# Antibody replacements against a cyclophilin TM1367-like domain-containing protein

Target, a bacterial cyclophilin TM1367-like domain-containing protein: MSAIRIFWPSGQVTITLRDTISAKALLAARPIQSTANIWGDEVYCQVPFTVAPEADASTVVDKGAVCFWLEGNALALLFGPTPISSSNECRLISAANILGHIDGNPELLRSINQHNPIRIEPV

Starting Fv, with heavy (H:) and light (L:) chains each numbered sequentially: VH: QVQLQQSGPRLVRPSQTLSLTCAISGDSISASINKWSWIRQSPSRGLEWLGRTLLFNRVHNDYAVSVKSRITVNPDTSRNQFTLQLNSVTPEDTALYYCARDYGYYDAFGIWGQGTLVTVSS VL: QSALTQPASVSGSPGQSITISCTGTSSNVGLTNFVSWYQQHPDKAPKVLLYEVSKRPSGVSSRFSGSKSGNTASLTISGLQAEDQADYHCSSYTESVTWVFGGGTKLTVL

Here is the predicted structure of the unmutated complex.
Amino acid sequence: MSAIRIFWPSGQVTITLRDTISAKALLAARPIQSTANIWGDEVYCQVPFTVAPEADASTVVDKGAVCFWLEGNALALLFGPTPISSSNECRLISAANILGHIDGNPELLRSINQHNPIRIEPV
Amino acid sequence: QVQLQQSGPRLVRPSQTLSLTCAISGDSISASINKWSWIRQSPSRGLEWLGRTLLFNRVHNDYAVSVKSRITVNPDTSRNQFTLQLNSVTPEDTALYYCARDYGYYDAFGIWGQGTLVTVSS
Amino acid sequence: QSALTQPASVSGSPGQSITISCTGTSSNVGLTNFVSWYQQHPDKAPKVLLYEVSKRPSGVSSRFSGSKSGNTASLTISGLQAEDQADYHCSSYTESVTWVFGGGTKLTVL
Repeated sequence: MSAIRIFWPSGQVTITLRDTISAKALLAARPIQSTANIWGDEVYCQVPFTVAPEADASTVVDKGAVCFWLEGNALALLFGPTPISSSNECRLISAANILGHIDGNPELLRSINQHNPIRIEPV
Repeated sequence: QVQLQQSGPRLVRPSQTLSLTCAISGDSISASINKWSWIRQSPSRGLEWLGRTLLFNRVHNDYAVSVKSRITVNPDTSRNQFTLQLNSVTPEDTALYYCARDYGYYDAFGIWGQGTLVTVSS
Repeated sequence: QSALTQPASVSGSPGQSITISCTGTSSNVGLTNFVSWYQQHPDKAPKVLLYEVSKRPSGVSSRFSGSKSGNTASLTISGLQAEDQADYHCSSYTESVTWVFGGGTKLTVL
């Protein structure tokens, strides 16, 4: 299992990656510098790679999922409901490939603010 | 109830630009939860998705390969509408044009405008 | 020429079941479960029947069901009624993050 780290001014998390094309693309593109966008309990940021939809692409994911948002070409981290969620589901605006999960407590992502710098690096 | 009301010319000459407007009522294009598409229908090609706009932090546009070089879809937040511009039209662009909403919940075209038949002819 | 292949027409009698096929490729129908079906009566806009292969929006009869195997999706209409006479279209998400449609199927209720 491969892993990466995501840093922002007030914290960091480690991501355990799946063995998928999206995860391999993310690994190959490190290091990445980007900018945070907040949408409910979702943080997303642009990434410098593109991948095709994968067989298990979805709009609803588990809490702590790390995804590649297909239409936005972005890494997305889900830690709770978004403005279009029903109940407590983690729902993206549109389809995403699921490429990994946050190790530990996804609530740490709540400390990320709009426009915070995001760094994505090797473990 | 969400409704999509289309307007625009029904006759366009070859080589000109086809422009259509879709006005939204009962929903807000700036609310950033919906995608807004143009789809056309002809006897020879059936339904054909042309493109979409999504206003989500910034404008995200995607277009069908077949029209990508000639199409622009623009949101207009001040008028709560979105437009289609298709440049350099030929008679093969004659079709019934629909606007439609793709609500992210369905990932499908759940609400459609009434349709506008556009004829491209001299 | 449409990206997805549907039969041009199908027919059935009231009370029967019919199935309409939608065949694509591994780059669209076979790629993900983002496949949808639309019903279109004459001079009307299409109306969504199914999304994500088999899910029904609120207000759509359970007589409409869907499935997918490999590169082929299917719409089944059970208990045919006169008002089911319409055109039926399938659509699919693609590897290019776009949508494509089938050529449409005219259903005649005899």

All structures and outcomes here are computed predictions, and none is an experimental measurement.

## Design 1: H:Ile33→Tyr and H:Tyr103→Arg

Q: How does the starting antibody fare with an aromatic ring in CDR-H1 and a positive charge in CDR-H3?

A: The calculation disfavors the pair, so the start remains the running best. H:Ile33 originally rests against target Ile84, while H:Tyr103 has no consistent contact. The variant cannot be placed reliably on the target, leaving the responsible replacement unknown.

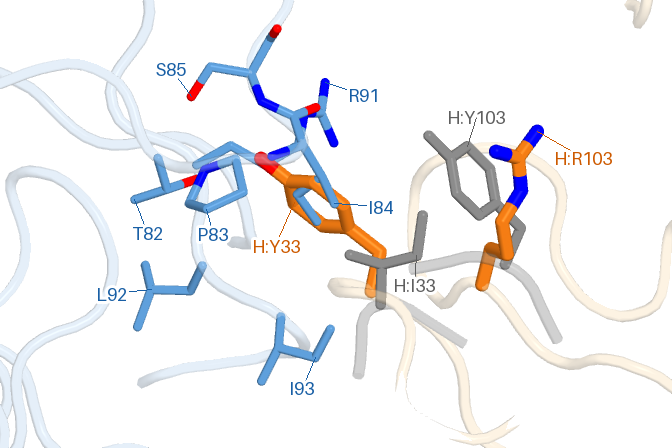
H:Ile33→Tyr and H:Tyr103→Arg are overlaid on the earlier pose near target Ile84, Arg91 and Ile93, with old side chains gray, new ones orange and target residues blue. Each close-up shows one of several predicted models, with close polar atoms joined by dashes; only those that persist from model to model count as bonds in the text.

## Design 2: H:Leu54→Tyr and H:Tyr105→His

Q: What follows from a larger side chain in CDR-H2 and a smaller ring in CDR-H3?

A: Together they are predicted to be harmful. In the running best, H:Leu54 packs against target Trp69 and Ile93, and H:Tyr105 against target Arg91. Tyrosine might crowd the leucine's site, but the new pose is too uncertain to tell.

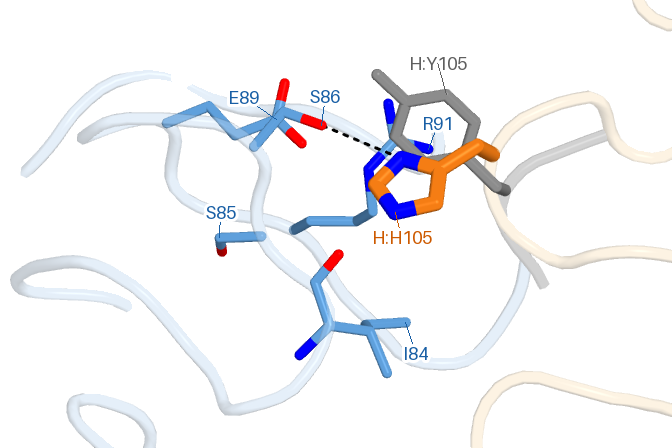
H:Tyr105→His appears beside target Ile84, Glu89 and Arg91.

## Design 3: H:Leu54→Arg and H:Tyr105→Asp

Q: What if those same positions both become charged?

A: This design is disfavored too. Aspartate could in principle pair with target Arg91, but arginine brings a charge to the hydrophobic patch at target Trp69 and Ile93. No dependable pose shows where either ends up.

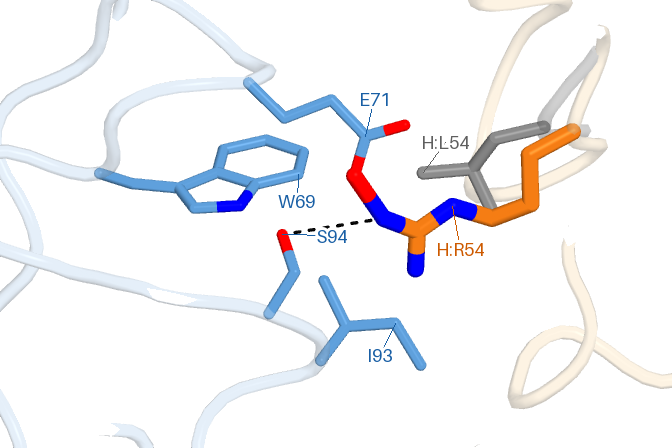
H:Leu54→Arg is shown with target Trp69, Glu71 and Ile93.

## Design 4: L:Leu31→Ile and L:Phe34→Tyr

Q: How does CDR-L1 respond to a shifted branch and an added hydroxyl?

A: The calculation strongly disfavors this pair. Beforehand, L:Leu31 touches target Pro53 and L:Phe34 touches target Ala95; afterward, the binding arrangement is unresolved. So large a penalty for conservative replacements suggests a close fit at one or both sites.

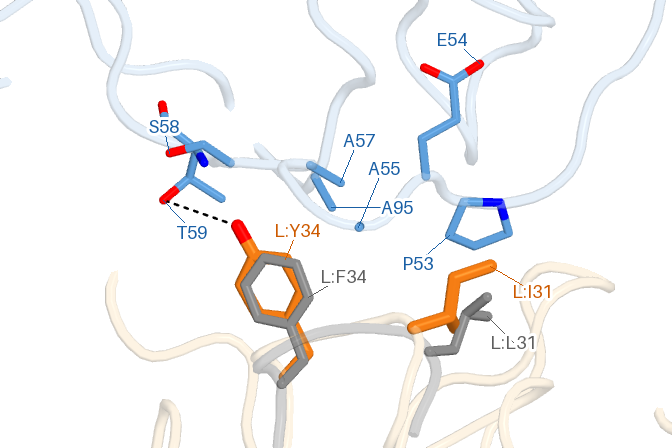
L:Leu31→Ile and L:Phe34→Tyr are drawn with target Pro53, Thr59 and Ala95.

## Design 5: H:Leu54→Arg

Q: What does this CDR-H2 arginine do alone?

A: It is predicted to be harmful, and the start is still the running best. Leucine's packing against target Trp69 and Ile93 gives way to an uncertain pose. With the replacement isolated, a reasonable inference is that a long, charged side chain suits this nonpolar patch poorly.

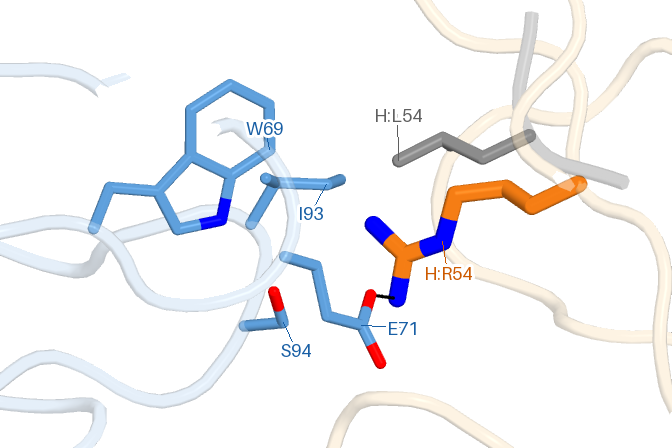
H:Leu54→Arg appears among target Trp69, Glu71, Ile93 and Ser94.

## Design 6: H:His60→Ile and H:Gly104→Glu

Q: What comes of an aliphatic side chain in CDR-H2 and an acid in CDR-H3?

A: The calculation favors the pair, which becomes the running best. H:Ile60 keeps the histidine's contact with target Trp69 and may be a better nonpolar partner for that ring. H:Gly104 only grazes target Ile93, and H:Glu104 makes no lasting contact.

Elsewhere, H:Ile33 shifts from target Ile84 to Trp39, and H:Tyr105 from target Arg91 to Ile84. H:Lys35 trades its salt bridge with target Glu71 for a hydrogen bond to the backbone of target Ile93. Neither replacement can take sole credit.

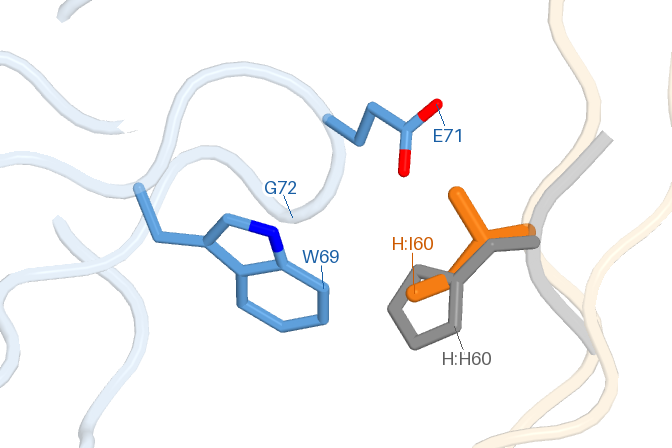
H:His60→Ile is shown beside target Trp69, Glu71 and Gly72.

## Design 7: H:Asn57→Gly and L:Tyr93→Trp

Q: What happens when CDR-H2 loses a side chain and CDR-L3 gains a larger ring?

A: The combination is predicted to be very harmful. Glycine lacks the amide of H:Asn57, which hydrogen-bonds to target Asn37, and tryptophan may be too broad where L:Tyr93 now meets target Pro53 and Ala95. Without a trustworthy pose, both explanations remain tentative.

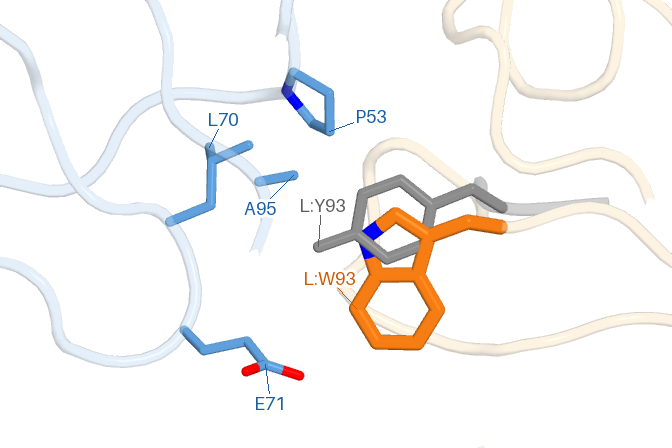
L:Tyr93→Trp is superimposed on the earlier pose near target Pro53, Glu71 and Ala95.

## Design 8: L:Leu31→Val and L:Phe34→Val

Q: How do two valines fare in CDR-L1?

A: They are strongly disfavored. In the running best, L:Leu31 meets target Pro53, and L:Phe34 lies across target Ala57, Ser58, Thr59 and Ala95. Valines may be too short to cover that surface, although the model settles on no clear arrangement.

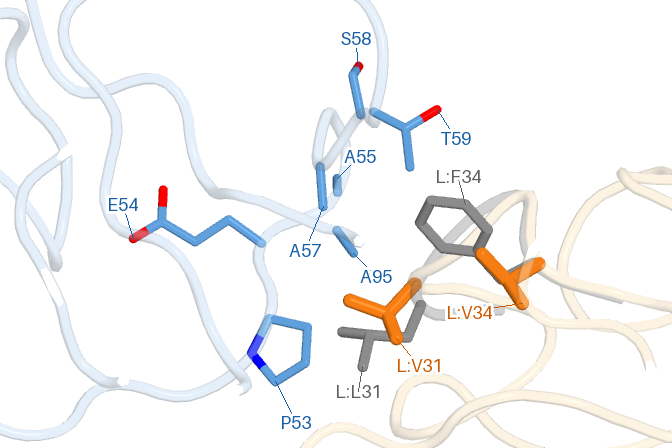
L:Leu31→Val and L:Phe34→Val are overlaid on the earlier pose by target Pro53, Ala57, Thr59 and Ala95.

## Design 9: H:Phe56→Thr and L:Leu31→Pro

Q: What is the effect of threonine in CDR-H2 with proline in CDR-L1?

A: The predicted effect is very harmful. H:Phe56 nestles among target Trp39, Tyr44, Trp69 and Ile93, a largely aromatic pocket that a small polar residue is unlikely to fill. Proline may also bend the loop facing target Pro53. The variant's own contacts cannot be assigned.

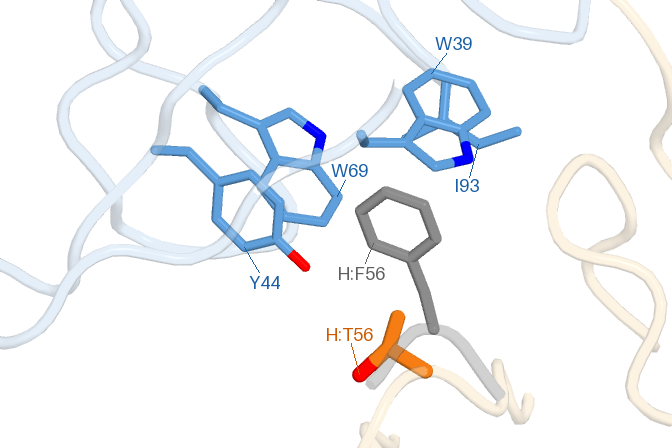
H:Phe56→Thr is placed on the earlier pose among target Trp39, Tyr44, Trp69 and Ile93.

## Design 10: H:Tyr105→Gly

Q: What does removing this CDR-H3 ring do?

A: It is predicted to be helpful and carries forward into the running best. The tyrosine packs against target Ile84, whereas glycine merely brushes target Arg91 and Ile93. Meanwhile, H:Ile33 regains its contact with target Ile84. Removing the ring may make room for that residue or let CDR-H3 bend more comfortably.

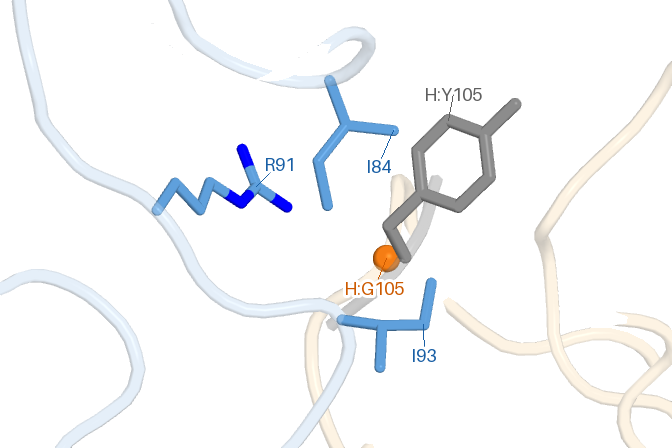
H:Tyr105→Gly appears with target Ile84, Arg91 and Ile93.

## Design 11: H:Phe56→Met and L:Phe34→Val

Q: How do nonaromatic hydrophobic residues compare with these CDR-H2 and CDR-L1 phenylalanines?

A: The calculation strongly disfavors them. One ring leaves the pocket around target Trp39 and Trp69, the other leaves the surface around target Thr59 and Ala95, and no reliable pose emerges. Hydrophobicity alone seems insufficient, though the valine could account for the result without the methionine.

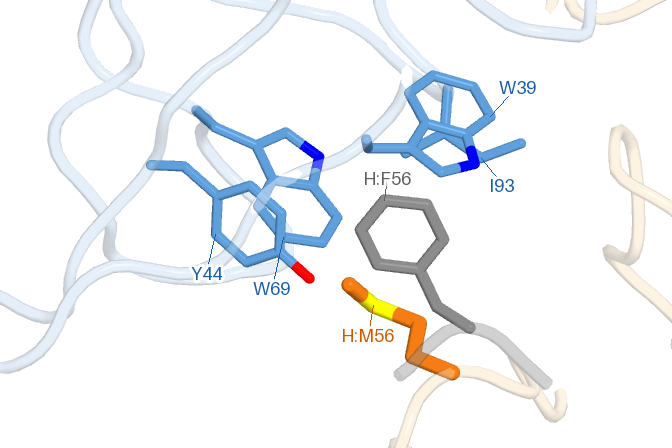
H:Phe56→Met is overlaid on the earlier pose with target Trp39, Tyr44, Trp69 and Ile93.

## Design 12: H:Ile33→Tyr and H:Asp107→Glu

Q: What results from tyrosine in CDR-H1 alongside a longer acid in CDR-H3?

A: This pair is strongly favored and becomes the running best. Where H:Ile33 contacts target Ile84, tyrosine spans target Trp39, Ile84 and Ile93. H:Asp107 only skims target Thr59, Ser94 and Ala95, but glutamate, longer by a methylene, hydrogen-bonds to the backbone of target Ala95. H:Asn57 loses its hydrogen bond to target Asn37.

Greater reach at either position could explain the gain. The same tyrosine belongs to the disfavored design 1, so the accompanying replacement or the surrounding sequence appears to matter.

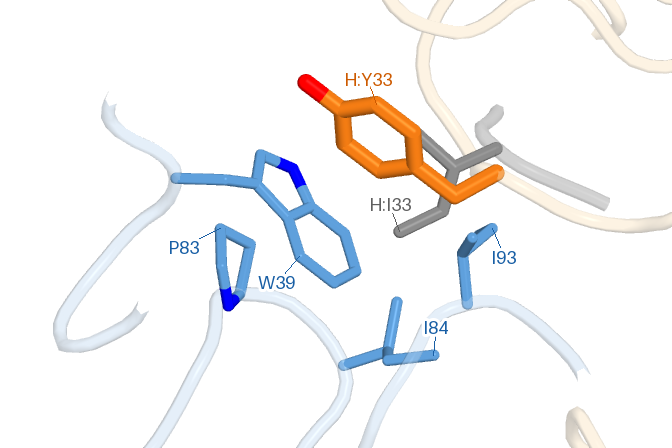
H:Ile33→Tyr is shown with target Trp39, Pro83, Ile84 and Ile93.

## Design 13: H:Asn57→Tyr and H:Glu107→Ser

Q: What if CDR-H2 gains a ring while the CDR-H3 acid becomes serine?

A: The calculation strongly disfavors the exchange. H:Asn57 now packs against and hydrogen-bonds to target Tyr44; tyrosine packs against target Tyr44 and Trp69 and bonds to target Gln46 instead. H:Ser107 loses the bond to target Ala95 and finds no steady partner.

H:Ile60 and framework H:Asp62 stop packing against target Glu71 as H:Arg52 starts to, and L:Val97 picks up target Leu70. The lost backbone bond may outweigh the new contacts, but its effect is not isolated.

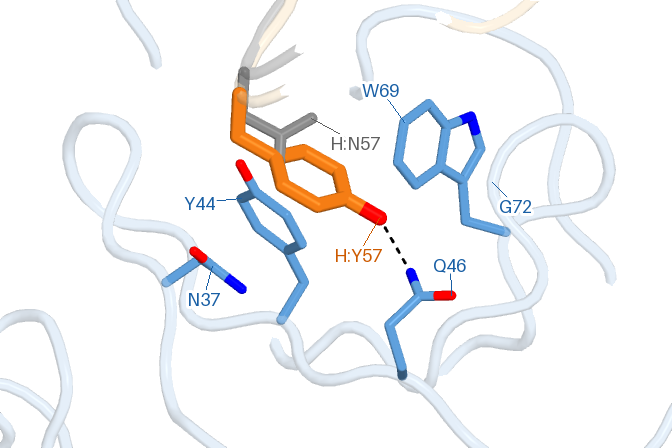
H:Asn57→Tyr is drawn with target Asn37, Tyr44, Gln46 and Trp69.

## Design 14: H:Leu54→Arg and H:Tyr106→Phe

Q: How does the CDR-H2 arginine fare when CDR-H3 also loses a hydroxyl?

A: The pair is predicted to be very harmful. Arginine, disfavored alone in design 5, replaces a leucine touching target Ile93. H:Tyr106 packs against and hydrogen-bonds to target Arg91, and phenylalanine's side chain cannot form such a bond. The pose is unresolved, so any added cost is uncertain.

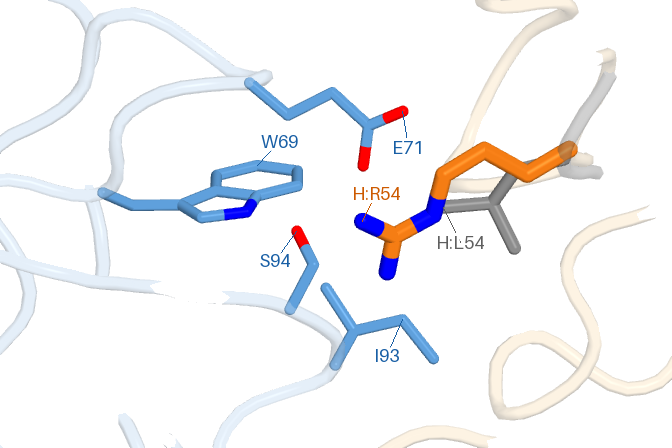
H:Leu54→Arg is superimposed on the earlier pose near target Trp69, Glu71 and Ile93.

## Design 15: H:Lys35→Met and H:Gly105→Trp

Q: What follows from removing a CDR-H1 charge and adding bulk to CDR-H3?

A: This design is strongly disfavored. Methionine lacks the amine that lets H:Lys35 bond to the backbone of target Ile93. Tryptophan restores bulk where design 10 favors its removal. Either could be responsible, and the model offers no firm placement.

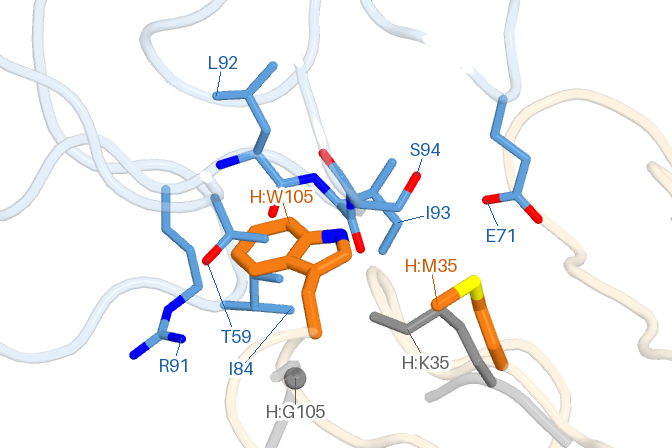
H:Lys35→Met and H:Gly105→Trp are overlaid on the earlier pose near target Glu71, Ile84, Arg91 and Ile93.

## Design 16: H:Glu107→Ile

Q: What does a branched hydrophobic residue do in place of this CDR-H3 acid?

A: By itself, it is predicted to be very harmful. Isoleucine's side chain cannot reproduce glutamate's hydrogen bond to the backbone of target Ala95, and the pose becomes uncertain. Alongside the aspartate and serine variants, this suggests a need for both length and a hydrogen-bond acceptor.

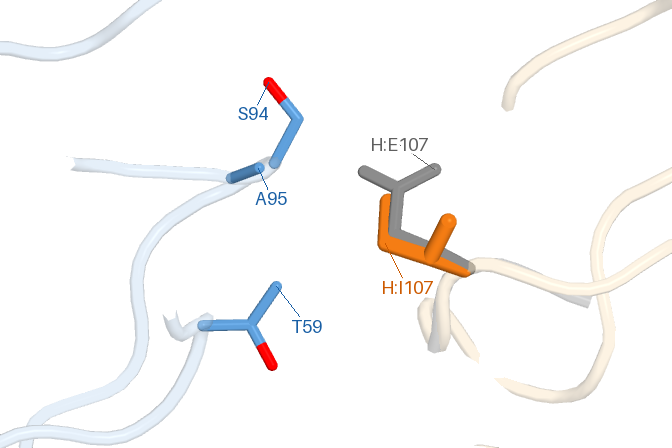
H:Glu107→Ile appears beside target Thr59, Ser94 and Ala95.

## Design 17: H:Glu104→Ser and H:Tyr106→Glu

Q: What happens when a negative charge moves along CDR-H3?

A: The calculation strongly disfavors the move. H:Glu104 only brushes target Arg91, while serine packs against target Ile93 and bonds to its backbone. H:Glu106, however, loses the tyrosine's packing and hydrogen bond with target Arg91, forming no steady contact despite their opposite charges.

H:Lys35 switches from the backbone of target Ile93 to a salt bridge with target Glu71, against which H:Ile60 and H:Asp62 no longer pack. L:Val97 gains target Leu70. The new contacts apparently do not repay the losses.

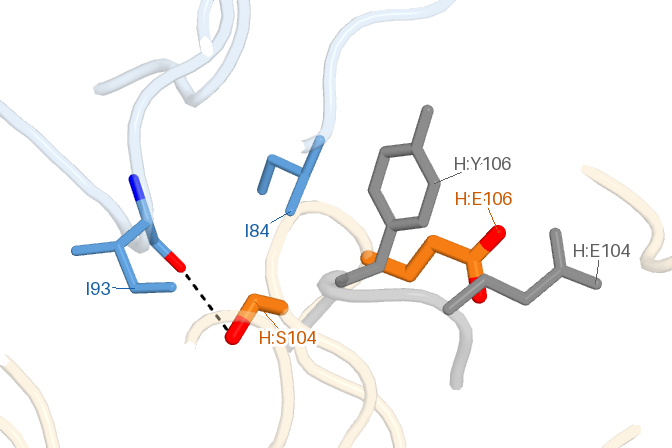
H:Glu104→Ser and H:Tyr106→Glu are shown near target Ile84 and Ile93, with the old binder overlaid on the new pose.

## The overall best and what the target wants

Design 12 ranks highest and is strongly favored over the start, with a confidently predicted interface. It carries H:Ile33→Tyr, H:His60→Ile, H:Gly104→Glu, H:Tyr105→Gly and H:Asp107→Glu.

Its sequence: VH: QVQLQQSGPRLVRPSQTLSLTCAISGDSISASYNKWSWIRQSPSRGLEWLGRTLLFNRVINDYAVSVKSRITVNPDTSRNQFTLQLNSVTPEDTALYYCARDYEGYEAFGIWGQGTLVTVSS VL: QSALTQPASVSGSPGQSITISCTGTSSNVGLTNFVSWYQQHPDKAPKVLLYEVSKRPSGVSSRFSGSKSGNTASLTISGLQAEDQADYHCSSYTESVTWVFGGGTKLTVL

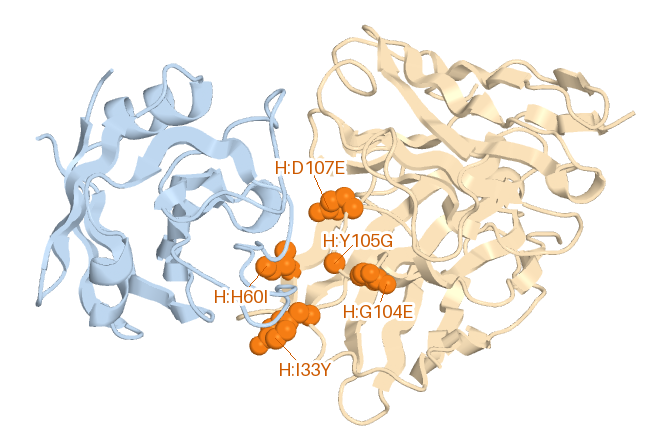
The whole final complex shows the target in pale blue, the binder in pale orange and side chains differing from the start as orange spheres.

The predictions favor aromatic and aliphatic cover for target Trp39, Tyr44, Trp69, Ile84 and Ile93, supplied by the rings of H:Tyr33 and H:Phe56 together with H:Leu54 and H:Ile60. On the light chain, they favor keeping L:Leu31, L:Phe34 and L:Tyr93 over the surface around target Pro53 and Ala95.

Among polar contacts, the clearest predicted preference is for H:Glu107 reaching the backbone of target Ala95. The favored arrangement also has hydrogen bonds from H:Lys35 to the backbone of target Ile93, H:Tyr106 to target Arg91 and H:Asn57 to target Tyr44, plus a salt bridge from H:Arg52 to target Glu71.

Single replacements favor H:Gly105 over tyrosine and argue against H:Leu54→Arg and H:Glu107→Ile. Paired replacements, which say less about individual positions, argue against reshaping the light-chain contacts or giving up the rings of H:Phe56 and H:Tyr106.